# A nanobody against 3-methylmercaptopropionyl-CoA ligase

A glutamate on the target's C-terminal helix faced all three binding loops of the starting nanobody. The target was 3-methylmercaptopropionyl-CoA ligase from Alphaproteobacteria, possibly a single domain of it, and the site extended from that helix across a neighbouring strand. All structures and binding effects described here were computed, not measured.

Target sequence: MSSIEIEETLYKNTKVLIAAVVARPDDKWGETPCAFIELKKDCKATEKEIIDFCKSHMANFKCPKKIIFQIIPKTSTGKIQKFQLREIVKEL

Starting nanobody: QVQLVESGGGLVQPGRSLRLSCAASGYDISSKSMAWYRQAPGKQRELVASILSSGITNYADSVKGRFTISRDNGKNTVYLQMNSLKPEDTAVYYCNVIAHDYWGQGTQVTVSS

The predicted pose of the binder on its target:
């Protein structure tokens, strides 16, 4: 699973402010991508809209299976704190 | 049947405080990552604050230093303490289970002189 490839695709969407992709454990596939998205101010998107966007830009099996919209946590220097996102994914 | 019920909203003057509560039933939220969202009339719902199952908290820039999210595991309840309220905080406030699509009905907060 290439989180960077998915993130780069998501950043092509003009509604996306911040995107971060983490692995979700999956009994069938071992892991599947889960994308966390912080939308730009006054923008609206659904999970289906974002997944469909990814499918139009990359092979279907590479696309995230789950989208979660929320504030993406960052360090004081701006680095995304993916460990927090991985904790949320375990609750799925 | 999962229910999230928000309460504690009202009409207050700028600079005052309110504490919102989100009580859950049919679902144990004590080990879950939770969030508060708000939606002003004619605007999109926006994320305000989150609290992870580990207790780590995150805040939107617009509320940092004024709002505090917390939880009471014994009451299956999440709180949002809102201090130094401004007219731009006027919105319906919703609580949400981050990993799932469980939402409350909302509570109105109006900040006006």

Residues were numbered sequentially along each chain rather than by an antibody scheme, making that glutamate Glu91. Each trial made one or two swaps in the binder and was compared with the reference, the best design up to that point.

## The loops around the helix

Trial 1 made p.Ser33Val in CDR1, where the serine hydrogen-bonded to target Glu91 through both backbone and side chain. Predicted binding got far worse. The variant could not be placed reliably on the target, perhaps because valine put a branched hydrocarbon where the carboxylate had met a hydroxyl.

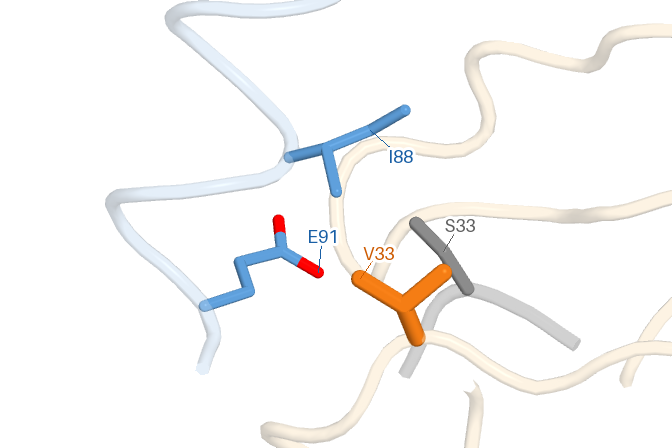
The p.Ser33Val swap near target Ile88 and Glu91, with the old side chain gray, the new one orange and target residues blue. Throughout, dashed lines are the polar contacts of just the one model drawn; the description keeps to bonds found in a majority of the models.

Trial 2 made p.Ser53Ala in CDR2, removing another hydroxyl bonded to target Glu91. Upon this swap, the complex was predicted to form about as readily, and the reference stayed. Alanine only grazed Glu91, which suggested that this particular hydrogen bond had contributed little.

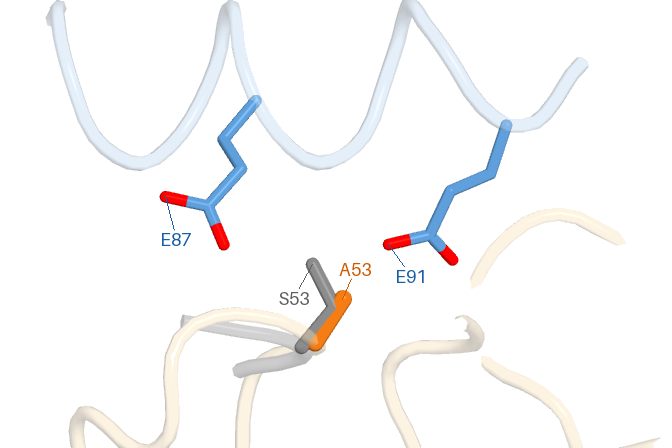
The p.Ser53Ala swap beside target Glu87 and Glu91.

In trial 3, p.Ile98Ser replaced a CDR3 side chain that rested against target Ile88. The swap weakened predicted binding. Serine made only glancing contact with target Ile68 and Ile88, and was probably too short and polar to cover these hydrophobic residues.

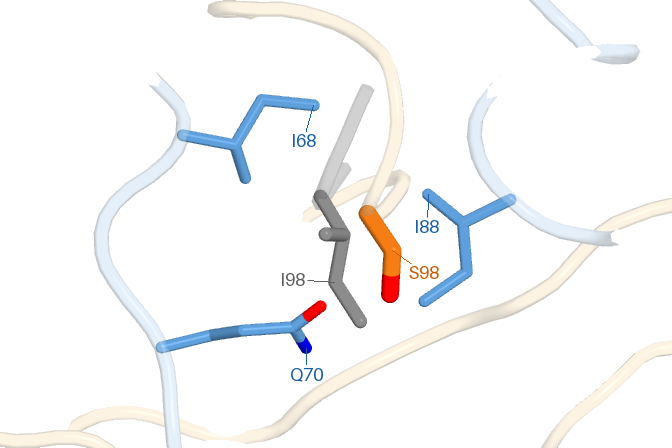
The p.Ile98Ser swap with target Ile68, Gln70 and Ile88.

Trial 4 tested p.Ser31Leu at a CDR1 position that just brushed target Glu91. The computed effect was inconsequential, and the swap was not kept. Leucine hardly reached Glu91 either, as expected of a position at the rim of the interface.

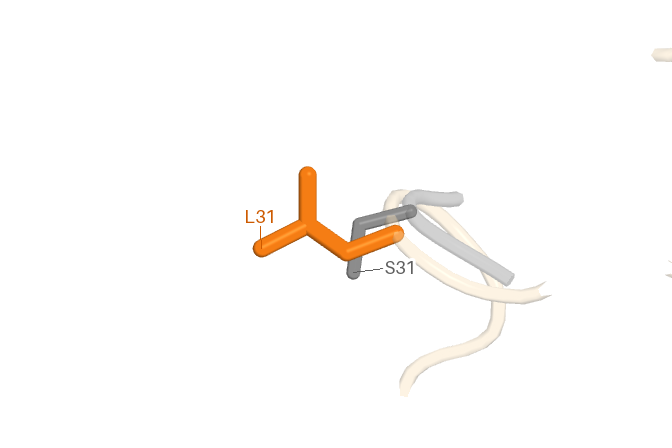
The p.Ser31Leu swap, with no target residue near enough to draw.

Trial 5 combined p.Ser33Thr, at the serine bonded to target Glu91, with p.Ala99Tyr, at a CDR3 alanine lying against target Glu91 and Leu92. With this pair, modelled binding got much worse, and no dependable arrangement emerged. Threonine retained a hydroxyl, but both swaps added bulk near Glu91, so either could have caused crowding.

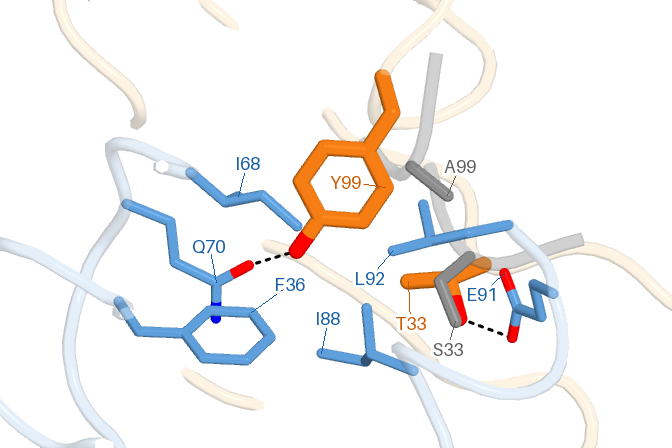
The p.Ser33Thr and p.Ala99Tyr swaps amid target residues including Ile88, Glu91 and Leu92.

Trial 6 paired p.Ile56Ala and p.Tyr59Thr in CDR2. The isoleucine had leaned on target Phe83 and Gln84, while the tyrosine had skimmed target Ile71. Upon these swaps, the modelled complex formed less readily. Neither new residue held a steady contact. Lost packing at position 56 was a plausible cause, although the trial did not separate the two.

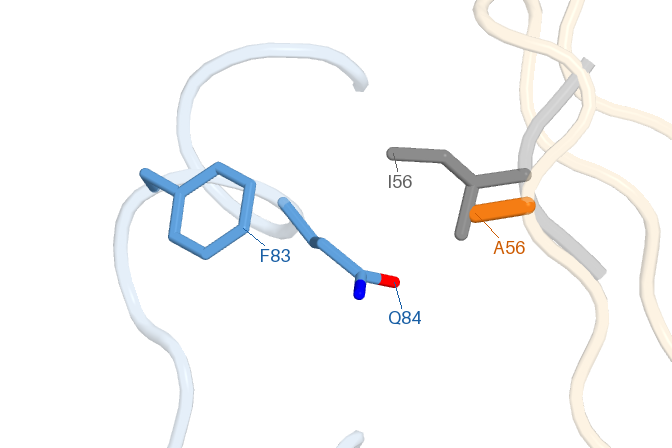
The p.Ile56Ala swap opposite target Phe83 and Gln84.

## Between the helix and the strand

Trial 7 made p.Ala99Gly, deleting the methyl group that met target Glu91 and Leu92. The swap strengthened predicted binding and entered the reference. The Gly99 backbone hydrogen-bonded to target Lys66, and binder Lys32 gained a bond to the Glu91 backbone as binder His100 lost one. Glycine's small size and flexibility may have let CDR3 settle differently.

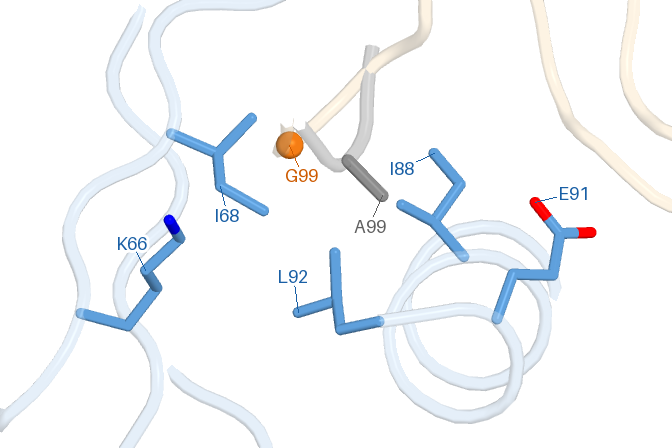
The p.Ala99Gly swap with target Lys66, Glu91 and Leu92 among the surrounding residues.

Trial 8 joined p.Ile29Ser, at a CDR1 residue without lasting target contact, to p.Gly99Ala, at the glycine bonded to target Lys66. The computed verdict was detrimental. Ser29 made no steady contact, while Ala99 gave up Lys66 and returned to target Glu91 and Leu92. The bond to the Glu91 backbone passed back from binder Lys32 to His100. This reversal of trial 7 pointed to alanine, without excluding an effect of Ser29 on loop shape.

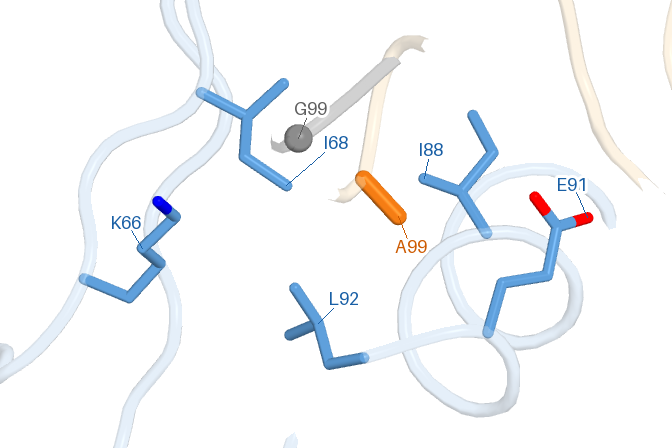
The p.Gly99Ala swap near target Lys66, Glu91 and Leu92.

Trial 9 introduced p.Lys32Ile in CDR1 and p.Ser50Asn in CDR2. The lysine had bonded to the backbone of target Glu91, and the serine had scarcely reached target Gln70 and Ile71. Predicted binding got better, and both swaps joined Gly99 in the reference.

Ile32 now lay against Glu91, while the longer Asn50 side chain nestled against Gln70 and hydrogen-bonded to it. Further bonds appeared from binder Tyr37 to target Gln70, and from binder Ser53 and the Ser54 backbone to target Glu87. This wider polar network probably helped, but neither swap could be credited alone.

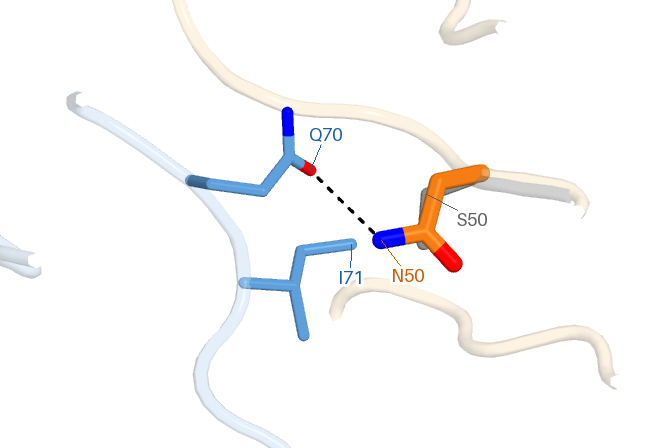
The p.Ser50Asn swap beside target Gln70 and Ile71.

Trial 10 combined p.Ser54Lys in CDR2 with p.Gly99Ala. The serine had bonded to target Glu87 through backbone and side chain, and the glycine to target Lys66. Upon these swaps, the complex was predicted to form far less readily. Lys54 made a salt bridge with Glu87 but also approached the positive charge of target Lys90, and binder Leu52 and Ser53 lost their hold on Glu87. Ala99 again traded Lys66 for Glu91 and Leu92. Repulsion and a disturbed CDR2 may have added to the cost of alanine.

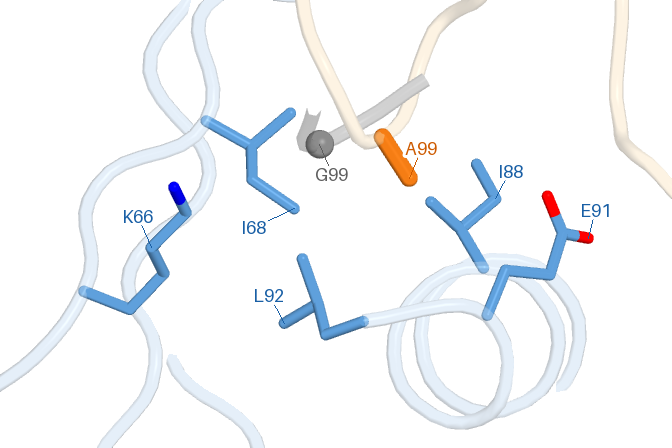
The p.Gly99Ala swap with target Lys66, Ile68, Ile88, Glu91 and Leu92.

Trial 11 made p.Ser33Lys and p.Ile98Ser, replacing the serine bonded to target Glu91 and the isoleucine now seated against target Gln70 and Ile88. The pair greatly weakened predicted binding and left the binder's placement uncertain. Ser98 had already been unfavorable alone, and lysine, despite a charge complementary to Glu91, may have been too long for position 33.

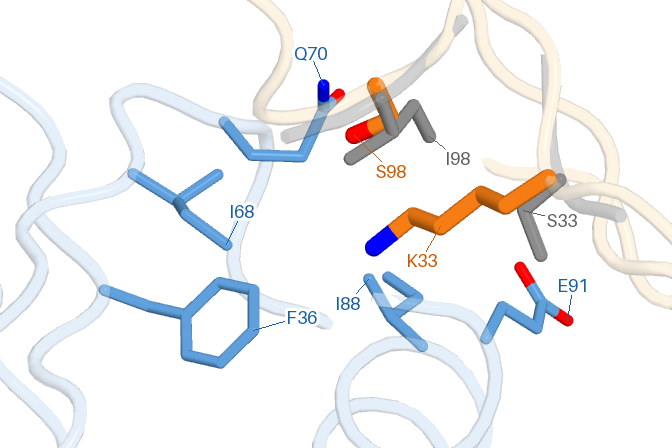
The p.Ser33Lys and p.Ile98Ser variant laid onto the reference pose, near target Gln70, Ile88 and Glu91.

## The CDR2 face and its CDR3 neighbours

Trial 12 tested p.Asn58Leu, at a CDR2 asparagine hydrogen-bonded to target Gln84. The computed verdict was strongly detrimental, with no trustworthy model of the complex. Because leucine is similar in size but lacks the amide, lost polar pairing was a likely explanation.

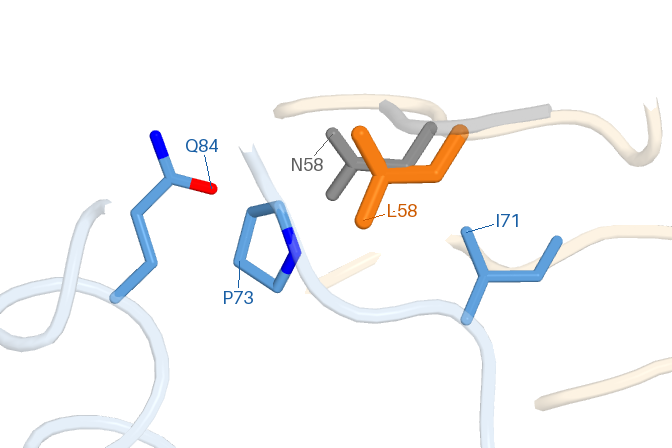
The p.Asn58Leu swap with target Ile71, Pro73 and Gln84.

Trial 13 coupled p.Tyr59Phe, at the tyrosine skimming target Ile71, with p.Ile98Asp, at the isoleucine covering target Gln70 and Ile88. Predicted binding got far worse, and no clear binding geometry was found. Burying a carboxylate beside Ile88 seemed costlier than removing a peripheral hydroxyl, though neither swap was tested alone.

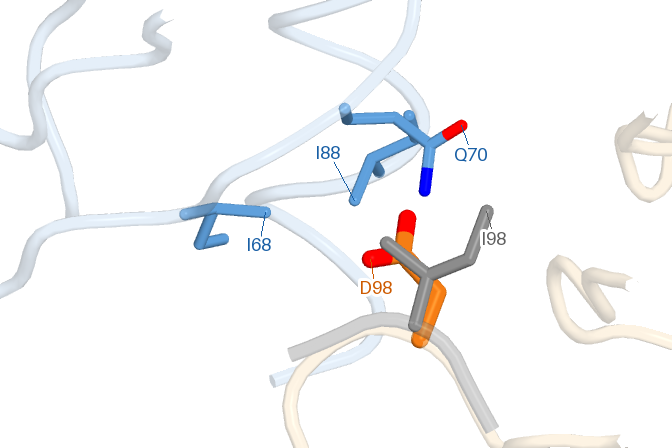
The p.Ile98Asp swap laid onto the reference pose, beside target Ile68, Gln70 and Ile88.

Trial 14 made p.Ile56Thr, at the side chain resting on target Phe83 and Gln84. Upon this swap, the modelled complex formed less readily. Threonine lost Phe83 and only brushed Gln84. In agreement with trial 6, the position appeared to need a sizeable hydrophobic group.

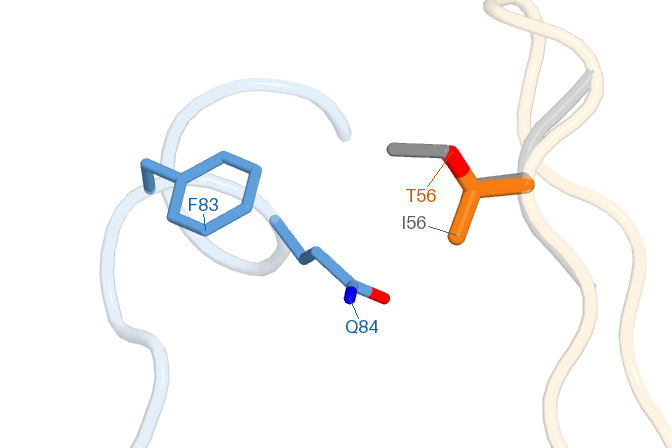
The p.Ile56Thr swap opposite target Phe83 and Gln84.

Trial 15 combined p.Asn50Gly, at the asparagine bonded to target Gln70, with p.His100Arg, at the CDR3 histidine lying against target Leu92. Together they sharply weakened predicted binding. The variant could not be positioned with confidence, so no contacts were available to explain the result. Either the missing amide or a long, charged side chain beside Leu92 could have contributed.

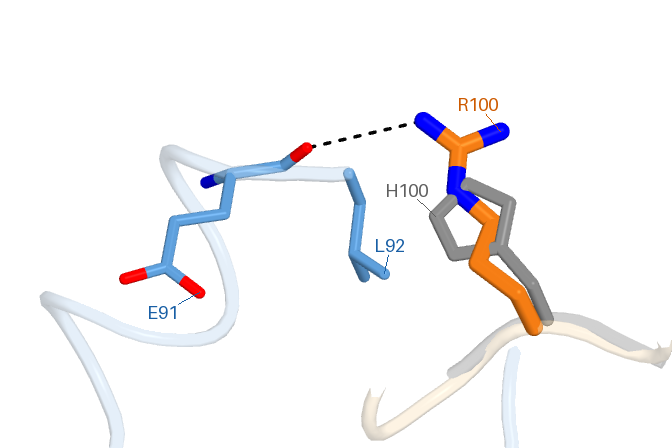
The p.His100Arg swap near target Glu91 and Leu92.

Trial 16 tested p.Ser53Met, at a serine now bonded to both target Glu87 and Glu91. The predicted effect was severely detrimental. Methionine hardly met either glutamate, and other contacts vanished: binder Ile32 with target Glu91, binder Tyr37 with the target Phe69 backbone, and binder His100 with target Leu92. Since alanine had been tolerated in the starting design, bulk was a likelier cause than hydroxyl loss alone, although the newer Glu87 bond may also have mattered.

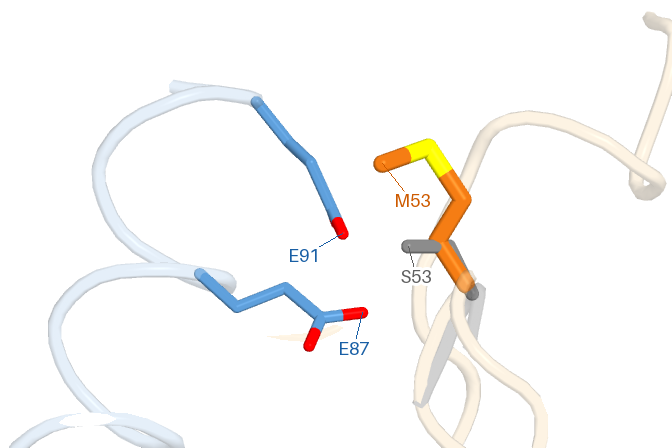
The p.Ser53Met swap beside target Glu87 and Glu91.

Trial 17 made p.Asn58Trp and p.Gly99Tyr, at residues bonded to target Gln84 and Lys66 respectively. Modelled binding got much worse, and the binder shifted on the target. Trp58 lay against target Pro73, Lys74 and Gln84, while Tyr99 met target Ile88 and bonded to Glu91. However, binder Tyr37 lost its bonds to target Phe69 and Gln70, and binder Ile32 left Glu91. The large rings apparently made their contacts at the expense of the existing fit.

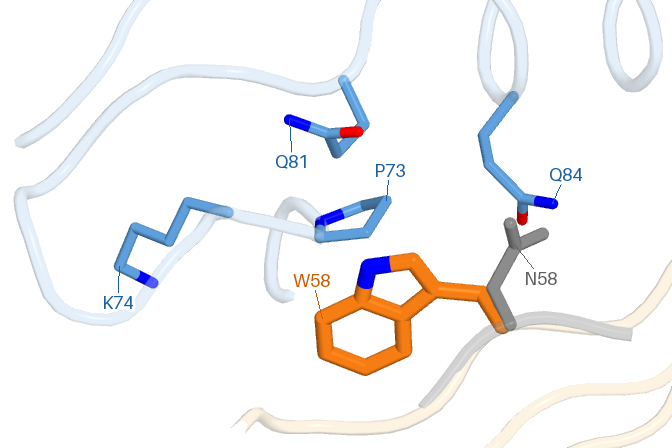
The p.Asn58Trp swap, with the old binder laid onto the new pose, near target Pro73, Lys74, Gln81 and Gln84.

## The whole interface

The best design came from trial 9 and carried p.Lys32Ile, p.Ser50Asn and p.Ala99Gly. Its predicted binding was far better than that of the starting nanobody, and its interface was modelled with moderate confidence.

Final nanobody: QVQLVESGGGLVQPGRSLRLSCAASGYDISSISMAWYRQAPGKQRELVANILSSGITNYADSVKGRFTISRDNGKNTVYLQMNSLKPEDTAVYYCNVIGHDYWGQGTQVTVSS

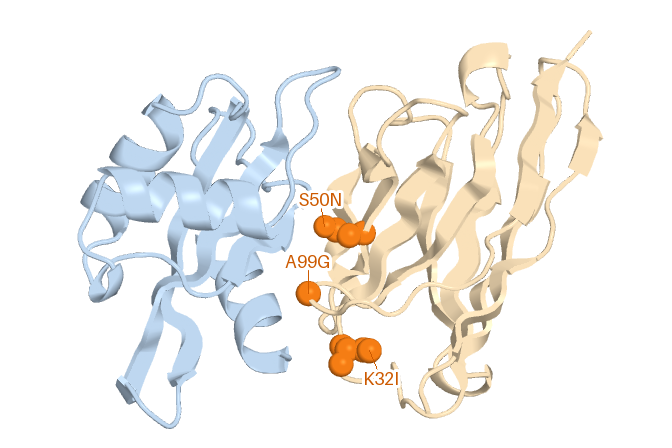
The final complex, with the target pale blue, the binder pale orange and side chains that differ from the start as orange spheres.

The predictions favored small, polar binder residues facing the helix's glutamates: Ser33 at target Glu91, Ser54 at target Glu87, and Ser53 between them, where alanine had also been tolerated. They favored amides opposite the glutamines, with binder Asn58 at target Gln84 and Asn50, introduced together with Ile32, at target Gln70. Hydrophobic cover came from binder Ile56 on target Phe83 and binder Ile98 on target Ile88. Glycine suited position 99, whose backbone reached target Lys66, while the untested framework residues Tyr37 and Leu47 lay along the target strand around Phe69.

The same predictions argued against shorter, polar side chains at binder positions 56 and 98, replacement of the amide at 58, and added bulk at 33, 53 or 99, where the loops closed around target Glu91.